# Reading an antibody interface on rice glycine cleavage H protein

The target is the mitochondrial glycine cleavage system H protein of Oryza sativa subsp. indica: STVLDGLKYSSSHEWVKNDGSVATIGITDHAQGHLGEVVFVELPEAGAKVSQGGAFGNVESVKATSDINSPISGEVVEVNDKLSETPGLINSSPYEDGWMIKVKPSSPSELDALLDPAKYTKHCEEEDAH

The starting binder is an antibody Fv: VH: EVQLVQSGAEVKKPGSSVKVSCKASGGSFSDFTISWVRQAPGQGLEWMGVINVVYGNTNYAQKFQGRVTITADESTSTAYMELSSLRSEDTAVYYCARRPVDLLAEDKTTYWGQGTLVTVSS VL: NFMLTQPHSVSESPGKTVTISCTRSSGKGRLRRVQWYQQRPGSAPTTVIYDYNKRASGVPDRFSGSIDSSSNSASLTISGLKTEDEADYYCQSDDVSHQSWVFGGGTKLTVL

Co-folded model of the target and the binder:
Amino acid sequence: STVLDGLKYSSSHEWVKNDGSVATIGITDHAQGHLGEVVFVELPEAGAKVSQGGAFGNVESVKATSDINSPISGEVVEVNDKLSETPGLINSSPYEDGWMIKVKPSSPSELDALLDPAKYTKHCEEEDAH
Amino acid sequence: EVQLVQSGAEVKKPGSSVKVSCKASGGSFSDFTISWVRQAPGQGLEWMGVINVVYGNTNYAQKFQGRVTITADESTSTAYMELSSLRSEDTAVYYCARRPVDLLAEDKTTYWGQGTLVTVSS
Amino acid sequence: NFMLTQPHSVSESPGKTVTISCTRSSGKGRLRRVQWYQQRPGSAPTTVIYDYNKRASGVPDRFSGSIDSSSNSASLTISGLKTEDEADYYCQSDDVSHQSWVFGGGTKLTVL
Repeated sequence: STVLDGLKYSSSHEWVKNDGSVATIGITDHAQGHLGEVVFVELPEAGAKVSQGGAFGNVESVKATSDINSPISGEVVEVNDKLSETPGLINSSPYEDGWMIKVKPSSPSELDALLDPAKYTKHCEEEDAH
Repeated sequence: EVQLVQSGAEVKKPGSSVKVSCKASGGSFSDFTISWVRQAPGQGLEWMGVINVVYGNTNYAQKFQGRVTITADESTSTAYMELSSLRSEDTAVYYCARRPVDLLAEDKTTYWGQGTLVTVSS
Repeated sequence: NFMLTQPHSVSESPGKTVTISCTRSSGKGRLRRVQWYQQRPGSAPTTVIYDYNKRASGVPDRFSGSIDSSSNSASLTISGLKTEDEADYYCQSDDVSHQSWVFGGGTKLTVL
């Protein structure tokens, strides 16, 4: 699986890309690979408030349904409308077309609690070793 | 087996506060959320709020906002729910319940504590 | 928040099959993740079904869950009904918009 530089990661397999005033959130290549084919995703509407570690939606694959937790607190400013018709973008393009929400962070220091790419890679290796 | 063990029953006067504990027996809360749910006599289940033990963040039902505080102490594997300004209608059994945070967890079962009766009487 | 509606009570004879419904009210949101909890008198709830159709560990395979997208509902089905199945049953689903749980009102199952 691919782990991109320049992102921060949660141990529950969400990524965040902070572009200054707006942060983009999705699930990682590792997560989509383990979930299998994504057939549905439920996301909030713009204007919703999310908390660091709080569920903002869920993803359903052929294997299972799981919560998706926000790595940061803030207000949802954009939701990826393409995922309602084409949830497989999460599988084919987890870091690009498969983004899920964009958030205006309310507490930027929360990023300091997240994993950098090297620590997230180690986390994934430890999970897979079992 | 990991179990959620809650503190014992309490009798409280109106206007006071109660703090109920929920300890992971034989394990830890790391990697879980802990929700608190109450059930008044003869009534259904009512969700009060949640804490993510990894980050310490909380979210509360609107009905309880301003009266409920949920905390966790990772070193003791214990979550707490404190409800203030108690009224007779707060008489209920209070439950804690846990779910894993990891979206890849294979067993996503909600596991429940045994419940704590809180009686508010004048 | 949306609402989850369950019948107040259902009853059936031992050995038969019973189905308890759970219908989501309002909106374009669909019921996809549903927990089913069993609560015997004087006891804490226990999970019988999660995700909508996954049995919790130790739950007999005569318990099953399903969803029906056309009616926006979930069902708990108990076949080979036993007297120990007599309990209250609650459905529960997450409200993504409010980051909260929603419970159904509960169904009292009587085994006659």

Numbering runs sequentially along each chain. Binder residues are labelled heavy or light, and all others belong to the target. Structures and binding effects alike come from computation, not measurement.

The site centres on the strand from Ala64 to Asn69. The light chain approaches Thr65, Phe40 and the acidic Glu60 and Asp67. Heavy CDR3 reaches a pocket lined by His13, Ile27 and Leu35, while heavy CDR2 meets the loop at Gln52 and Gly53. Each trial mutates the best design so far, called the template.

## 1. Heavy Asp102Asn/light Arg33Asn

Heavy Asp102 sits near the like-charged Glu127, and light Arg33 forms a salt bridge with Asp67. Put simply, the mutant is predicted to stick about as before, so the template stays. Each asparagine hydrogen-bonds to its neighbouring acid. Relieving a repulsion may offset losing a salt bridge.

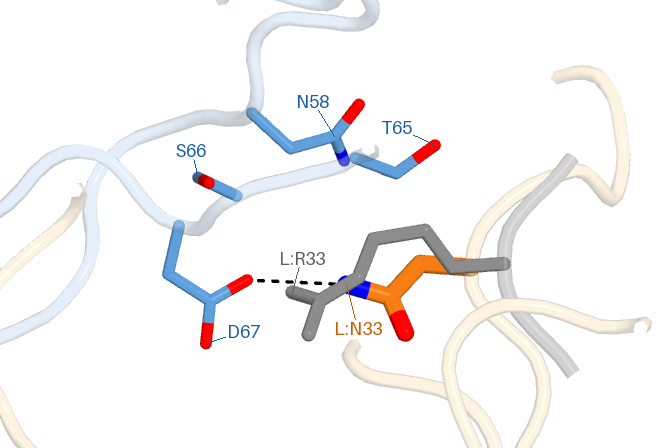
Light Arg33Asn, with the old side chain gray, the new one orange, and target Asn58, Thr65 and Asp67 blue. Throughout, dashed lines are the polar contacts of just the one model drawn; only those that persist from model to model count as bonds in the text.

## 2. Heavy Tyr55Ser/heavy Thr58Asn

Heavy Tyr55 rests against Gln52, Gly53 and Leu114, while heavy Thr58 grazes Ser51. With both mutations in place, predicted binding stays level, and neither is kept. The asparagine finds no lasting partner, but the serine hydrogen-bonds to the Gln52 backbone, perhaps compensating for the missing ring.

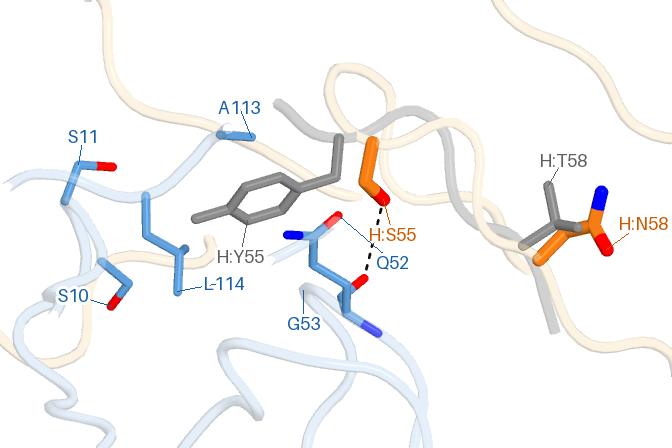
Heavy Tyr55Ser/heavy Thr58Asn with Gln52, Gly53 and Leu114.

## 3. Heavy Phe32Asn/light Arg32Tyr

Heavy Phe32 makes no consistent target contact, while light Arg32 lies against Phe40 and pairs with Glu60. The computed consequence is preserved binding, leaving the template unchanged. Tyrosine touches Phe40 and Thr65 and hydrogen-bonds to Glu60, suggesting that charge is optional here.

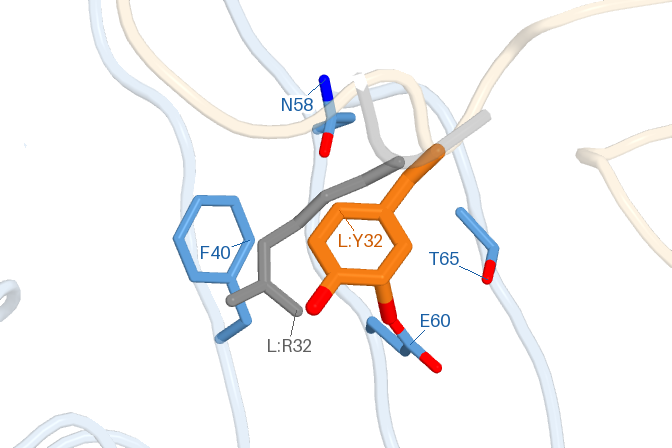
Light Arg32Tyr with Phe40, Glu60 and Thr65.

## 4. Heavy Leu104Gln/light Val96Tyr

Heavy Leu104 nestles among His13, Ala31, His34 and Leu35, and light Val96 touches Glu42 and Gly57. Modelled binding holds steady against the template, which remains. Glutamine hydrogen-bonds to His30, His34 and Glu127, and tyrosine to Asn58 and Asp67. These bonds may only repay the cost of burying polar groups and losing hydrophobic contact.

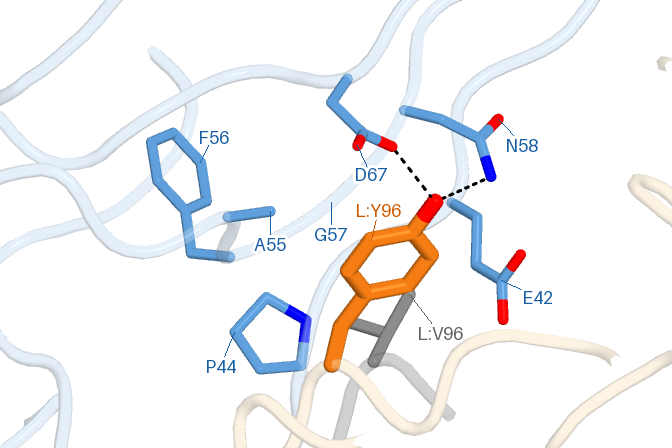
Light Val96Tyr with Glu42, Asn58 and Asp67.

## 5. Heavy Leu103Lys/heavy Lys108Asn

Heavy Leu103 occupies the His13, Ile27 and Leu35 pocket, and heavy Lys108 hydrogen-bonds to Ser66. With these mutations, the binder is predicted to hold the target more firmly, and it becomes the template.

The new lysine lays its hydrocarbon stem against Ile27, forms a salt bridge with Glu14 and hydrogen-bonds to the Ser12 and Asp67 backbones. The asparagine bonds to the Thr65 backbone. Either mutation, or both, could supply the gain.

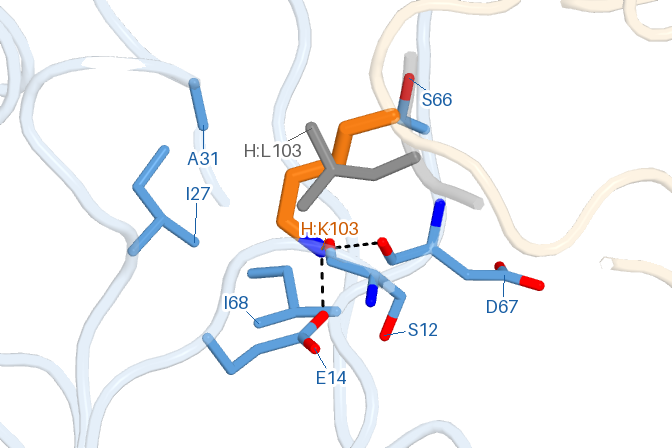
Heavy Leu103Lys with Ser12, Glu14, Ile27 and Asp67.

## 6. Heavy Lys103Leu/light Arg32Ile

Heavy Lys103 pairs with Glu14, and light Arg32 with Glu60. Put simply, the binder is expected to stick just as before, and the template stands. Leucine contacts Leu35 and Ile68, while isoleucine meets Phe40, Asn58, Glu60 and Thr65. Packing apparently can substitute for these salt bridges.

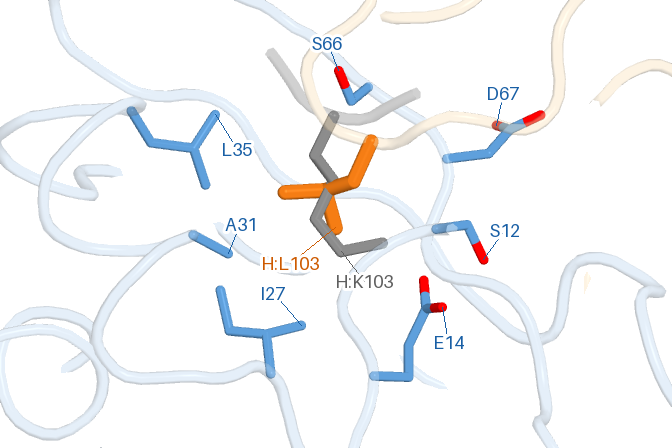
Heavy Lys103Leu with Glu14, Ile27 and Leu35.

## 7. Heavy Val101Thr/light Arg32Ile

Heavy Val101 brushes Ser12 and Asn69, while light Arg32 engages Phe40 and Glu60. With this pair in place, predicted binding falls sharply, and both are dropped. Threonine's backbone bonds to Asn69, isoleucine misses Glu60, and heavy Lys103 and heavy Asn108 lose bonds to the central strand. Isoleucine was tolerated in trial 6, so threonine or the combination may be responsible.

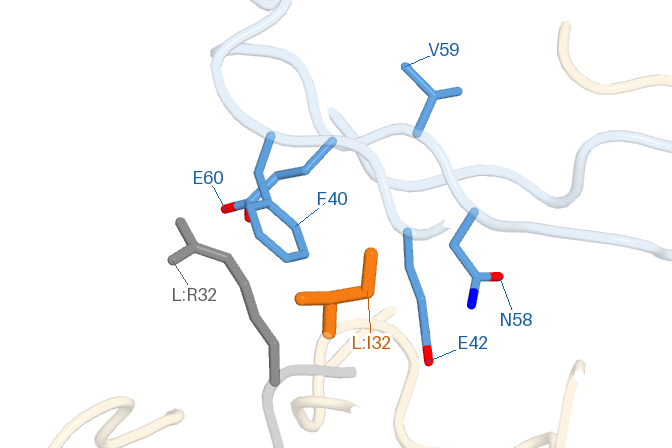
Light Arg32Ile with Phe40, Asn58 and Glu60.

## 8. Light Arg32Tyr/light Val96Ile

Light Arg32 contacts Phe40 and Glu60, and light Val96 covers Glu42, Phe56 and Gly57. The predicted consequence is weakened binding, so the template stays. Unlike in trial 3, tyrosine leaves Glu60 for Asp67, while isoleucine retains only Phe56. Other residues lose bonds to the central strand, possibly displaced by the ring.

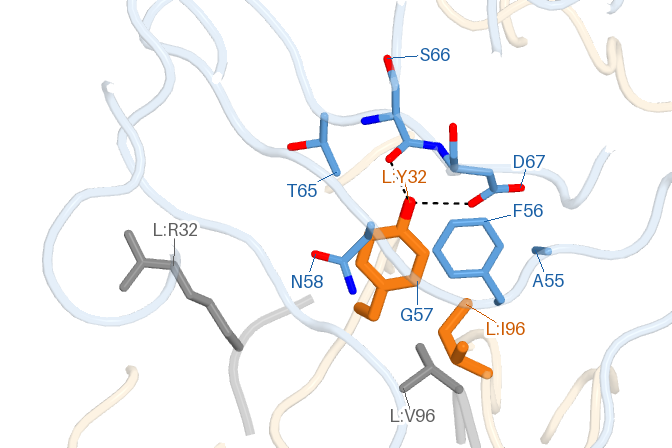
Light Arg32Tyr/light Val96Ile with Phe56, Thr65 and Asp67.

## 9. Heavy Lys103Leu/light Val96Ile

Heavy Lys103 reaches Glu14, and light Val96 sits on Glu42, Phe56 and Gly57. Computed binding holds steady, and neither mutation is adopted. Leucine settles against His13 and Ile27, while isoleucine keeps valine's partners and adds Pro44. Both sites seem to accept these nonpolar alternatives.

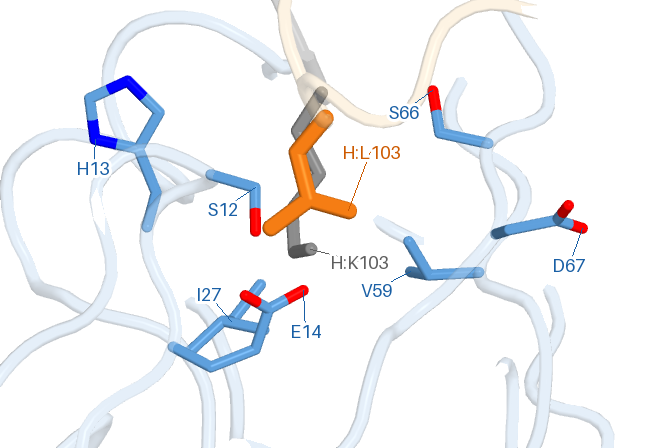
Heavy Lys103Leu with His13, Glu14 and Ile27.

## 10. Heavy Lys103Leu/light Tyr52Asn

Heavy Lys103 pairs with Glu14, while light Tyr52 leans on Glu60 and hydrogen-bonds to it. This variant is predicted to hold the target less firmly and is set aside. Leucine fills its pocket, but asparagine merely skims Thr65. Since leucine was tolerated in trials 6 and 9, losing tyrosine is the likelier cause.

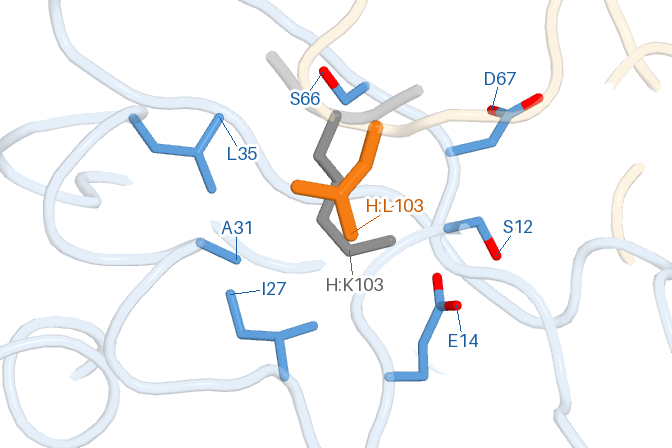
Heavy Lys103Leu with Glu14, Ile27 and Leu35.

## 11. Heavy Asn52Thr/light Arg33Ser

Heavy Asn52 hydrogen-bonds to the Gly53 backbone, and light Arg33 grips Asn58, Thr65 and Asp67. Put simply, the mutant is predicted to stick far less tightly, and it is discarded. Threonine preserves the Gly53 contacts, whereas serine scarcely reaches Thr65. That points to the missing arginine, though the pair does not isolate it.

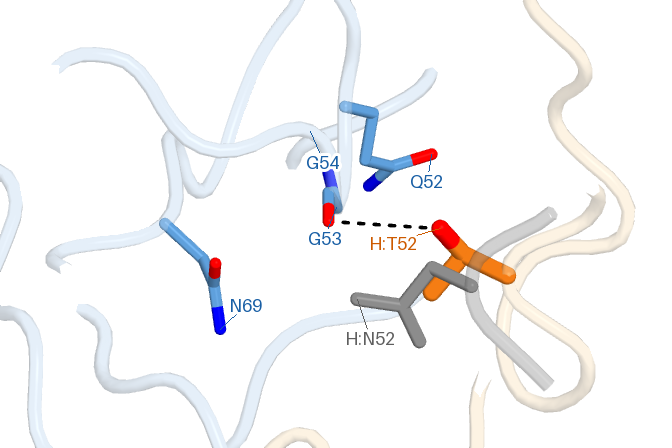
Heavy Asn52Thr with Gln52, Gly53 and Gly54.

## 12. Heavy Glu106Lys/light Arg33Asn

Heavy Glu106 grazes Lys63 and Ala64, while light Arg33 bonds to Thr65 and Asp67. With these mutations in place, modelled binding falls steeply, so the template remains. Lysine finds the His130 backbone, but asparagine lacks the Asp67 hydrogen bond it made in trial 1. Heavy Lys103 also loses strand contacts, suggesting a wider loosening that either mutation could drive.

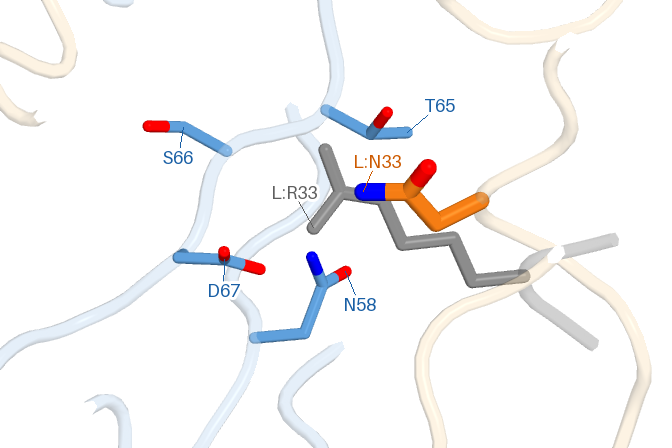
Light Arg33Asn with Asn58, Thr65 and Asp67.

## 13. Heavy Asn57Tyr/light Arg32Asn

Heavy Asn57 bonds to the Gln52 backbone, and light Arg32 pairs with Glu60. The computed consequence is preserved binding, with no change of template. Tyrosine lies along Ser51 to Gly54, while asparagine keeps Phe40 and hydrogen-bonds to Asn58. The new contacts plausibly balance those surrendered.

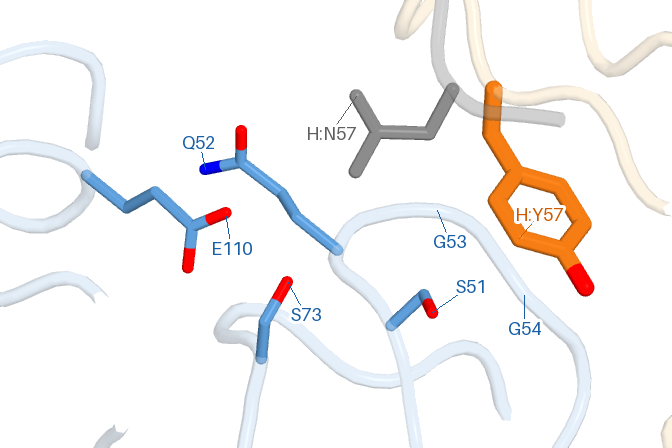
Heavy Asn57Tyr with Ser51, Gln52, Gly53 and Gly54.

## 14. Heavy Asn52Asp/light Val96Met

Heavy Asn52 bonds to Gly53, and light Val96 covers Glu42, Phe56 and Gly57. Predicted binding deteriorates greatly against the template, which stays. Aspartate nearly loses Gly53, perhaps because its side chain cannot donate a hydrogen bond, and methionine touches only Ala55. Either loss could matter.

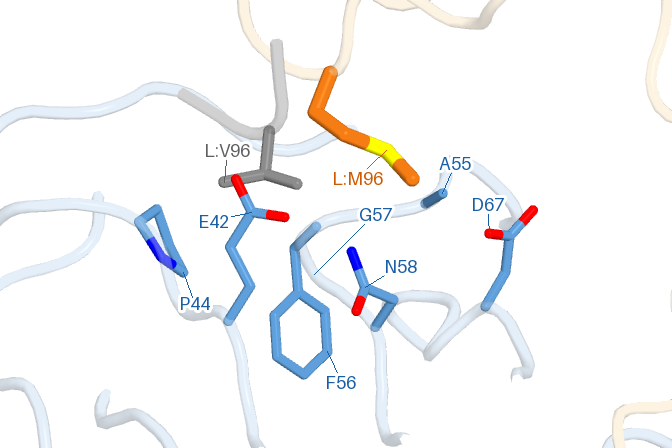
Light Val96Met with Glu42, Ala55, Phe56 and Gly57.

## 15. Heavy Thr58Ser/heavy Val101Gln

Heavy Thr58 has no stable target partner, and heavy Val101 only brushes Ser12 and Asn69. The mutant is expected to hold the target more firmly and becomes the template. Glutamine hydrogen-bonds to Asn69; elsewhere, heavy Arg99 pairs with Asp67 and heavy Asn59 bonds to Ser51. Serine gains no contact, so glutamine's longer polar reach is a plausible, untested explanation.

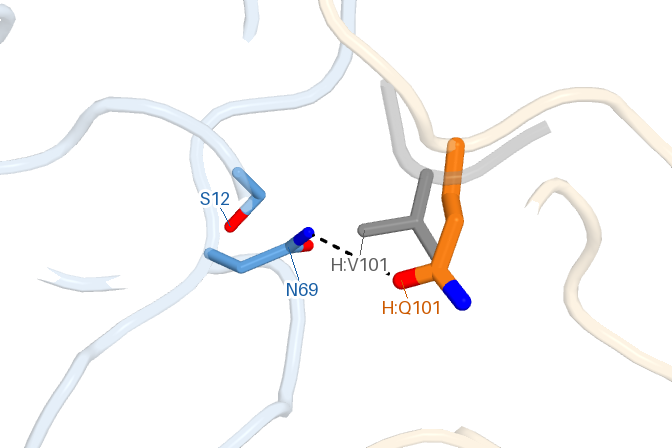
Heavy Val101Gln with Ser12 and Asn69.

## 16. Heavy Asp102Asn/light Ser97Asn

Heavy Asp102 now lacks a steady contact, while light Ser97 hydrogen-bonds to the Glu45 backbone. With both mutations in place, predicted binding rises slightly, and they are kept. Light Asn97 retains that bond and adds Pro44, while heavy Asn102 grazes Glu127. Extra packing or less negative charge near Glu127 could explain the small gain.

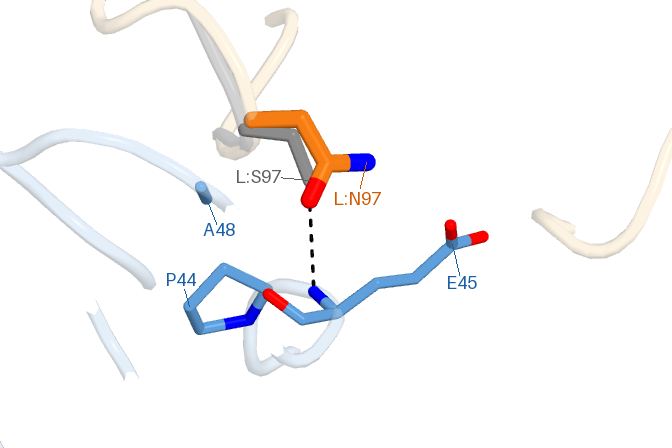
Light Ser97Asn with Pro44, Glu45 and Ala48.

## What this target wants

The best design comes from trial 16 and is predicted to bind far better than the start. It carries heavy Thr58Ser/Val101Gln/Asp102Asn/Leu103Lys/Lys108Asn and light Ser97Asn.

Its sequence is: VH: EVQLVQSGAEVKKPGSSVKVSCKASGGSFSDFTISWVRQAPGQGLEWMGVINVVYGNSNYAQKFQGRVTITADESTSTAYMELSSLRSEDTAVYYCARRPQNKLAEDNTTYWGQGTLVTVSS VL: NFMLTQPHSVSESPGKTVTISCTRSSGKGRLRRVQWYQQRPGSAPTTVIYDYNKRASGVPDRFSGSIDSSSNSASLTISGLKTEDEADYYCQSDDVNHQSWVFGGGTKLTVL

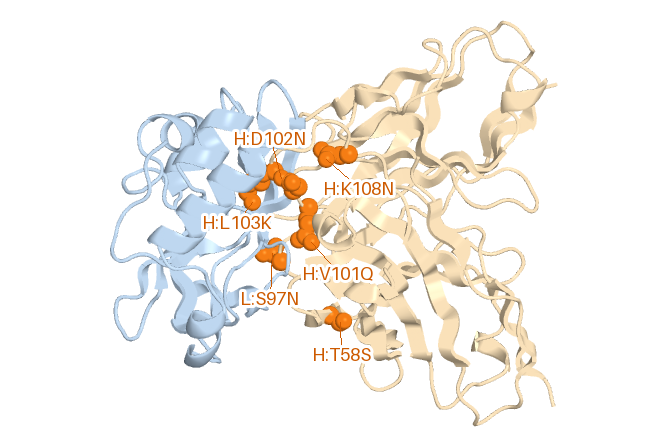
The final complex, with the target pale blue, the binder pale orange and side chains that differ from the start as orange spheres.

The predictions favor positive charges and hydrogen-bond donors along the central strand: light Arg33 and heavy Arg99 at Asp67, heavy Asn108 at Thr65, and heavy Gln101 at Asn69. Heavy 103 suits a lysine that reaches Glu14, although leucine can serve.

Around that core, they favor neutral heavy Asn52 at Gly53, light Tyr52 at Glu60 and light Asn97 beside Pro44. Light 96 does best with a side chain that stays on Glu42 and Gly57, as valine does in the final design. Heavy 55, 57 and 104 appear more permissive, while light 32 depends on its companions.

They argue against shortening light Arg33 or light Tyr52, and for caution with aspartate at heavy 52, threonine at heavy 101, lysine at heavy 106 and methionine at light 96, though each was tested only in a pair. Every large predicted loss included heavy Lys103 giving up contacts with Ser66 and Asp67, so the predictions favor keeping heavy CDR3 seated on that strand.